Designing an antibody against a muconolactone isomerase domain

A tyrosine on a helix marks this site on a muconolactone isomerase domain-containing protein from a Myxococcales bacterium. Both chains of the starting antibody Fv reach it. All structures and binding changes here come from a computer model's assessment of each interface, not from measurement.

Target: MRFLVISRQKPGLNDTQKQGLYQAVTAFHTNPGAVKVEADYALADRSGSYSVVDVPDRATLDAKMAAFAPFVTTEVLEVMPAAQG

Starting design: VH: DVQLQESGPSLVKPSQTLSLTCSVTGDSISSLFISWIRKFPGNRLEYMGYVFYLGFTFYNPSLKSRISITRDTSKNQYYLDLNSVTTEDTATYYCANLFGGYWGQGTLVTVSA VL: DIVLTQSPATLSVTPGNSVSLSCRASQSVGDYLHWYQQKSHESPRLLIKANNQRVSGIPSRFSGSGSGTDFTLSINSVETEDFGMYFCQQLFISLITFGGGTKLEIK

Numbering is sequential along each chain. Each round alters the template, the best design so far, and is compared with it.

Round 1. Heavy-chain Leu54, in CDR-H2, rests on target Gly48. What happens to binding with Leu54→Met?

Result: It probably stays level, and the template is kept. Methionine reaches target Phe68 instead, apparently trading one nonpolar contact for another.

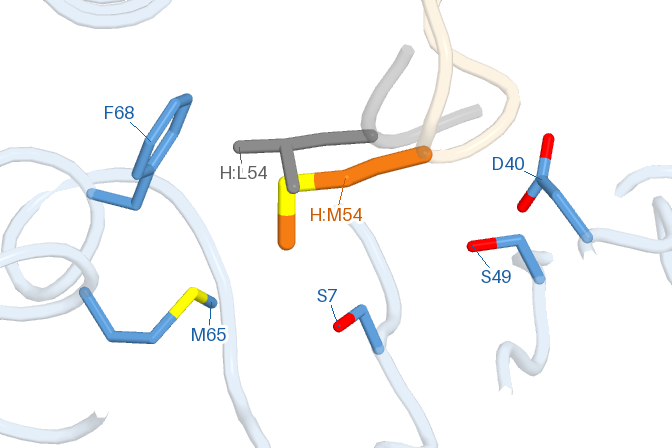
Heavy-chain Leu54→Met near target Ser49, Met65 and Phe68, with the old binder laid onto the new pose (old side chain gray, new orange, target blue). The close-ups each come from a single predicted structure, whose polar contacts are dashed; the text follows the consensus of the predictions, so the two can differ.

Round 2. Light-chain Phe92, in CDR-L3, only grazes target Tyr22 and Gln23. Which way, if any, does Phe92→Thr move binding?

Result: Downward, in the prediction, so the change is dropped. The variant has no reliable pose. Such faint contacts hardly explain the loss; perhaps the ring supports the loop's shape.

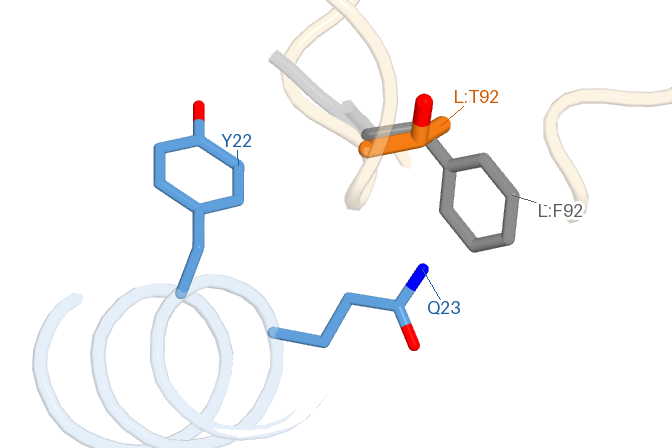
Light-chain Phe92→Thr, laid onto the template's pose, beside target Tyr22 and Gln23.

Round 3. Heavy-chain Ser28, in CDR-H1, brushes target Glu38, Ala39 and Asp40, while heavy-chain Phe56, in CDR-H2, lies against target Gln9 and Leu21. Do Ser28→Gly and Phe56→His together improve binding?

Result: No; predicted binding is neither better nor worse, and neither change is kept. Glycine makes no lasting contact, and histidine only skims Phe56's partners. That packing may matter little, though the pairing hides individual effects.

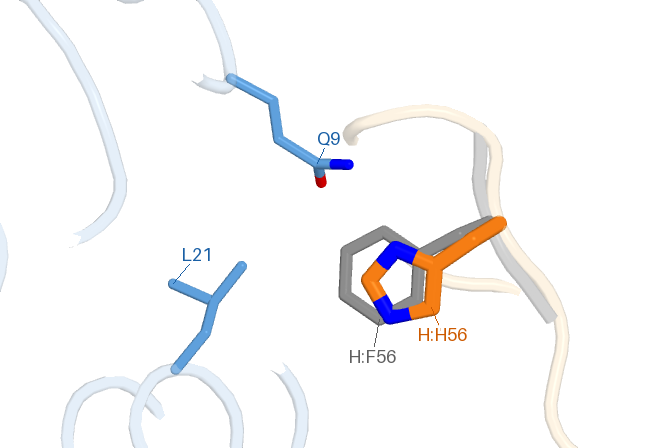
Heavy-chain Phe56→His beside target Gln9 and Leu21.

Round 4. Heavy-chain Phe52, in CDR-H2, covers target Leu21 and Val25. Is Phe52→Thr expected to enhance or reduce affinity?

Result: It is expected to reduce it sharply, and is discarded. No dependable pose emerges. Threonine is probably too small and polar to cover this hydrophobic patch of helix.

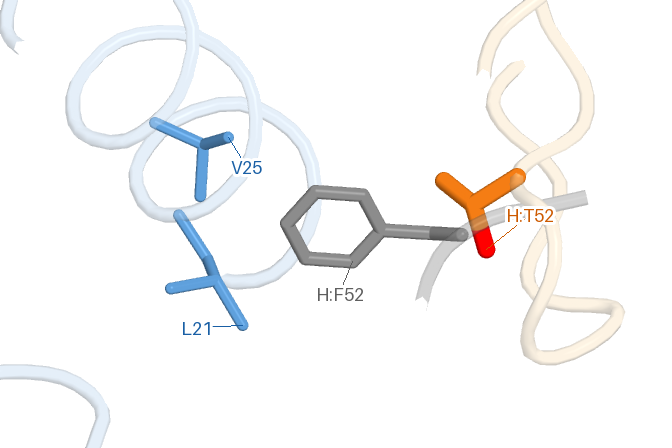
Heavy-chain Phe52→Thr beside target Leu21 and Val25.

Round 5. Light-chain Ala50, in CDR-L2, just reaches target Thr30. What becomes of binding with Ala50→Trp?

Result: It probably holds steady, so the template stands. Tryptophan lies against target Thr26 and Thr30, but contacts with target Thr26, Ala27 and His29 disappear elsewhere, which may cancel the gain.

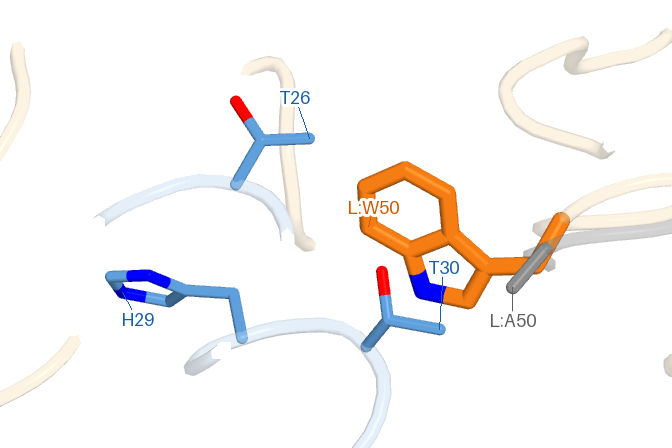
Light-chain Ala50→Trp near target Thr26, His29 and Thr30.

Round 6. Light-chain Tyr32, in CDR-L1, leans on target Thr26 and Ala27. In which direction, if any, does Tyr32→Phe shift binding?

Result: No shift is predicted, and tyrosine stays. Phenylalanine keeps the same partners, suggesting that the hydroxyl adds little in this template.

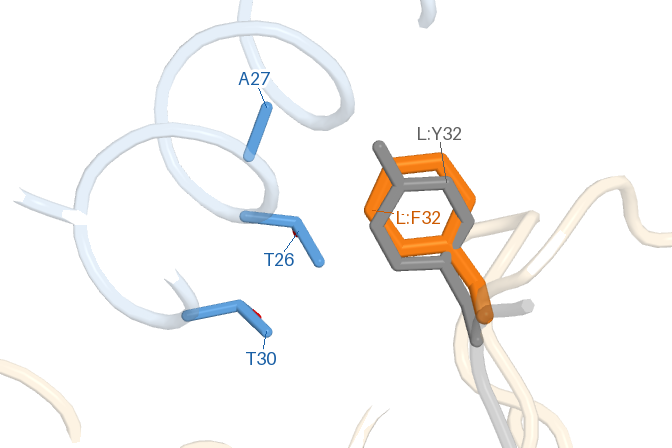
Light-chain Tyr32→Phe near target Thr26, Ala27 and Thr30.

Round 7. Light-chain Ala50 still sits at the edge of target Thr30. Is Ala50→Leu an improvement?

Result: No; modelled binding is about equal, and alanine remains. Leucine settles against Thr30, and heavy-chain Ile29 gains target Pro32. Losses elsewhere, including a hydrogen bond from light-chain Ser94 to target Gln19, may offset this.

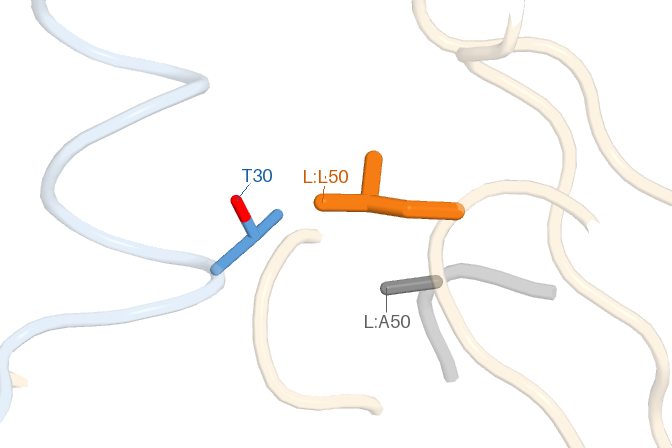
Light-chain Ala50→Leu beside target Thr30.

Round 8. Heavy-chain Phe52 lies over target Leu21 and Val25. Should Phe52→Trp raise or lower affinity?

Result: It is expected to do neither, and is not adopted. Tryptophan keeps Val25, gives up Leu21, reaches target His29 and Phe68, and hydrogen-bonds to His29. Taken with round 4, this suggests that a large ring matters more than its exact partners.

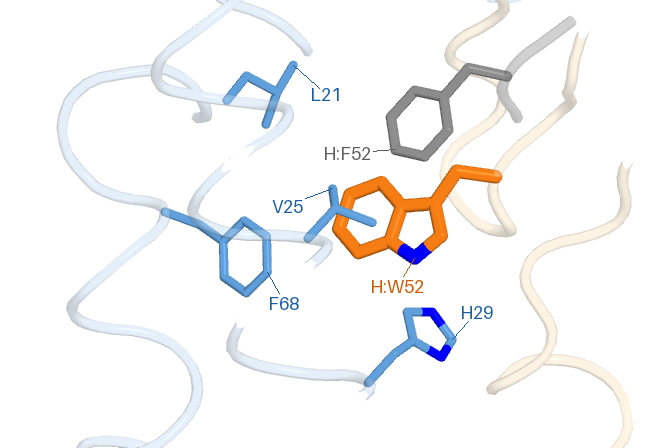
Heavy-chain Phe52→Trp among target Leu21, Val25, His29 and Phe68.

Round 9. Light-chain Ile93, in CDR-L3, hydrogen-bonds through its backbone to target Tyr22. What happens to binding with Ile93→Pro?

Result: It probably stays level, leaving the template unchanged. Proline loses the bond and only brushes target Gln23. The pose shifts, and new contacts from heavy-chain Phe33, Phe52 and Tyr53 may compensate.

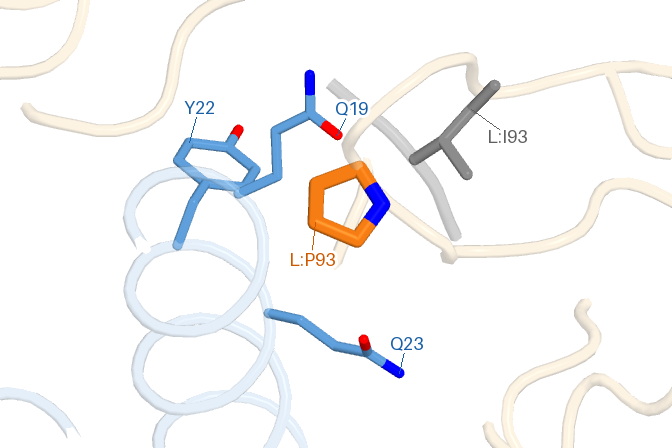
Light-chain Ile93→Pro near target Gln19, Tyr22 and Gln23.

Round 10. Light-chain Ala50 has only its faint contact with target Thr30. Which way, if any, does Ala50→Ser move binding?

Result: Neither way, by prediction, so alanine is retained. Serine touches Thr30 just as lightly. With tryptophan and leucine also neutral, this looks like a tolerant edge of the interface.

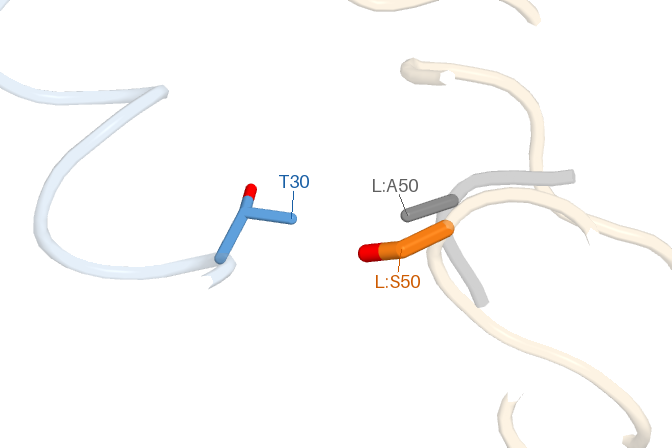
Light-chain Ala50→Ser beside target Thr30.

Round 11. Light-chain Tyr32 rests on target Thr26 and Ala27, and the backbone of light-chain Ile93 bonds to target Tyr22. Do Tyr32→Lys and Ile93→Gly together improve binding?

Result: No, a large regression is predicted, and both are dropped. The pose is uncertain. Lysine replaces a flat ring with a flexible, charged chain, and glycine may loosen CDR-L3; either or both could be responsible.

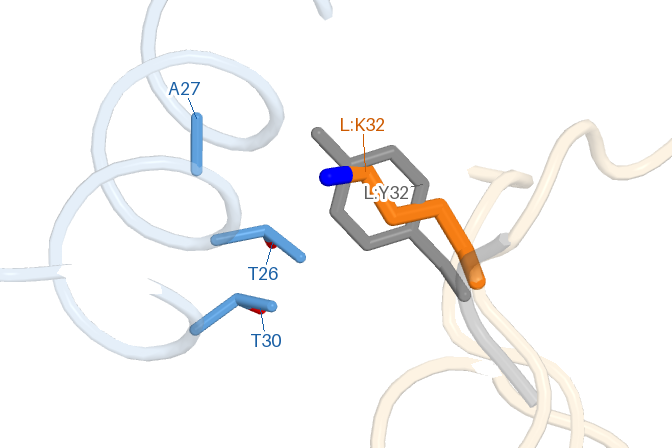
Light-chain Tyr32→Lys, laid onto the template's pose, near target Thr26, Ala27 and Thr30.

Round 12. Heavy-chain Tyr50, in CDR-H2, presses against target Tyr22. Is Tyr50→Trp expected to enhance or reduce affinity?

Result: Neither is expected, and the template stands. Tryptophan still meets Tyr22, while heavy-chain Phe33 moves from it to target His29. The larger ring seems to reshuffle contacts without net benefit.

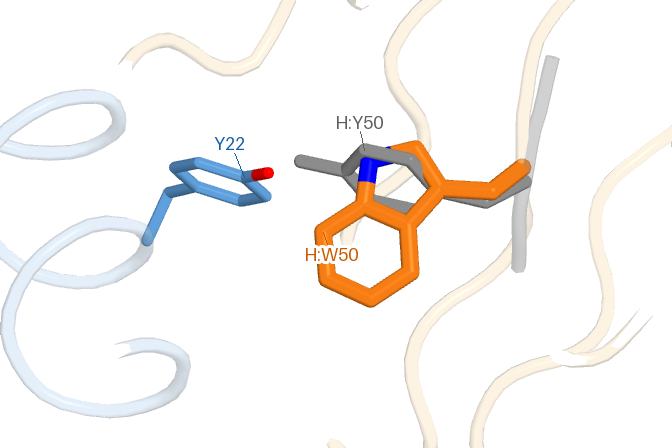
Heavy-chain Tyr50→Trp beside target Tyr22.

Round 13. Heavy-chain Phe33, in CDR-H1, contacts target Tyr22, and heavy-chain Leu54 contacts target Gly48. What becomes of binding with Phe33→Arg and Leu54→Asn?

Result: It probably deteriorates, so neither is kept. No trustworthy pose is found. Both changes put polar groups where nonpolar ones packed, a plausible cost that cannot be assigned to either alone.

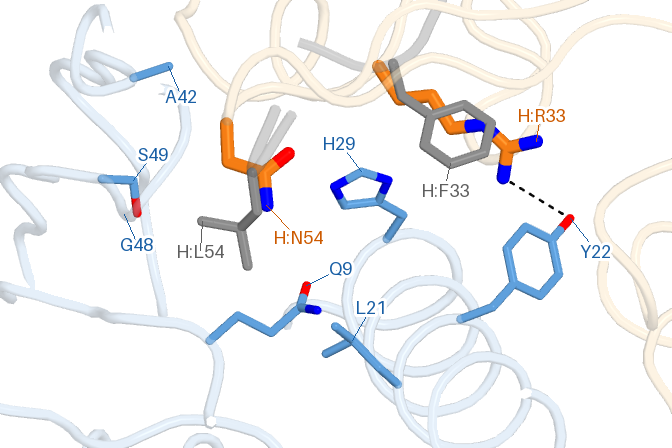
Heavy-chain Phe33→Arg and Leu54→Asn near target Leu21, Tyr22, His29, Gly48 and Ser49.

Round 14. Heavy-chain Phe33 still lies against target Tyr22. In which direction, if any, does Phe33→Tyr shift binding?

Result: Upward: predicted binding improves, and this variant becomes the template. Tyr33 sits on target Val25 and His29. Heavy-chain Phe52 takes up Tyr22 as heavy-chain Tyr50 and Phe99 release it, and heavy-chain Tyr53 gains target Leu21. The hydroxyl shows no hydrogen bond to the target, so the benefit may come from this repacking of rings along the helix.

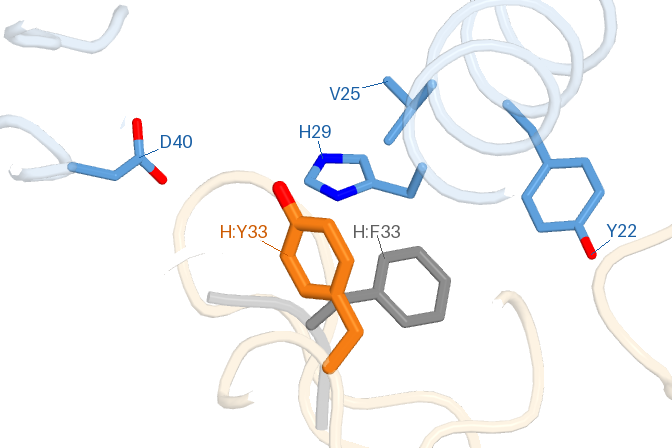
Heavy-chain Phe33→Tyr near target Tyr22, Val25, His29 and Asp40.

Round 15. In this template, heavy-chain Ser28 touches target Glu38 and hydrogen-bonds to its backbone, while light-chain Ser94, in CDR-L3, rests on target Tyr22. Do Ser28→Leu and Ser94→Pro together improve binding?

Result: Yes, an improvement is predicted, and both enter the template. Leucine gives up the hydrogen bond but spreads along the target strand at Val37, Glu38 and Ala39. Proline keeps the Tyr22 contact. Broader nonpolar packing, a stiffer CDR-L3, or both may account for the gain.

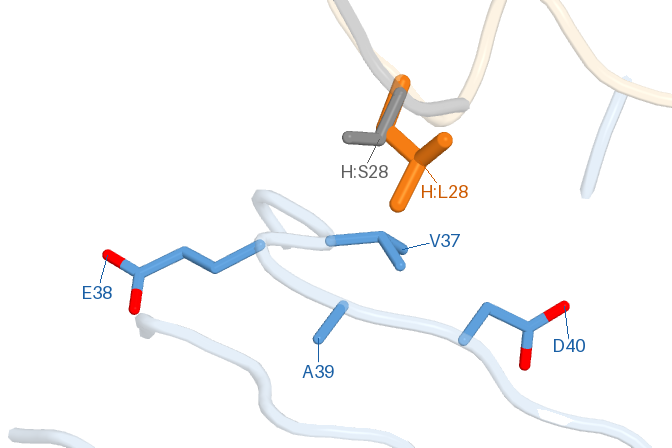
Heavy-chain Ser28→Leu beside target Val37, Glu38, Ala39 and Asp40.

Round 16. Heavy-chain Tyr50 now only grazes target Tyr22. Should Tyr50→Ser raise or lower affinity?

Result: It is expected to raise it, and the change is kept. Serine has no steady contact with the target, though heavy-chain Leu54 gains target Ala42. Removing a little-used ring may let its neighbours settle, but the contacts do not establish this. Tryptophan was neutral here in an earlier template, so bulk is not always a penalty.

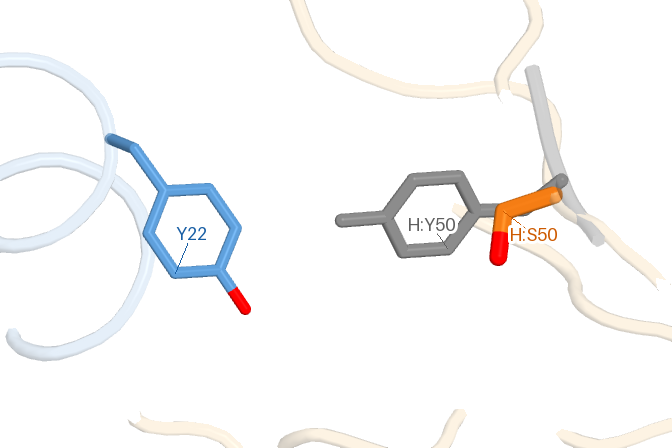
Heavy-chain Tyr50→Ser near target Tyr22.

The best design carries heavy-chain Ser28→Leu, Phe33→Tyr and Tyr50→Ser, with light-chain Ser94→Pro. It is predicted to bind far better than the start, with a confidently modelled interface.

Final design: VH: DVQLQESGPSLVKPSQTLSLTCSVTGDLISSLYISWIRKFPGNRLEYMGSVFYLGFTFYNPSLKSRISITRDTSKNQYYLDLNSVTTEDTATYYCANLFGGYWGQGTLVTVSA VL: DIVLTQSPATLSVTPGNSVSLSCRASQSVGDYLHWYQQKSHESPRLLIKANNQRVSGIPSRFSGSGSGTDFTLSINSVETEDFGMYFCQQLFIPLITFGGGTKLEIK

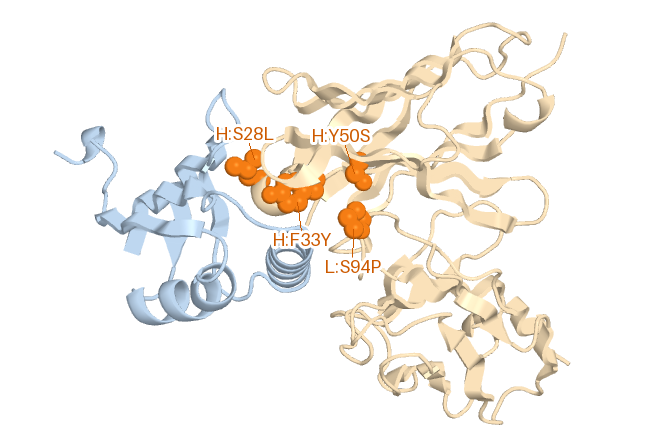
The final complex, with the target pale blue, the binder pale orange and side chains that differ from the start as orange spheres.

The predictions favor aromatic cover for the target helix from Leu21 to His29. Heavy-chain position 52 suits phenylalanine or tryptophan, and position 33 does best with tyrosine; heavy-chain Tyr53 and Phe99 complete the patch. CDR-L3 holds target Gln19, Tyr22 and Gln23 through backbone hydrogen bonds, with phenylalanine preferred over threonine at light-chain 92. Either ring tested serves at light-chain 32, beside target Thr26.

Leucine at heavy-chain 28, along the target strand, is favored together with proline at light-chain 94. Once those and heavy-chain Tyr33 are present, a small serine is preferred at heavy-chain 50. Heavy-chain 54 accepts leucine or methionine, and light-chain 50 tolerates varied sizes. The predictions argue against shrinking the rings at heavy-chain 52 or light-chain 92, and against the tested pairs that put a positive charge at heavy-chain 33 or light-chain 32.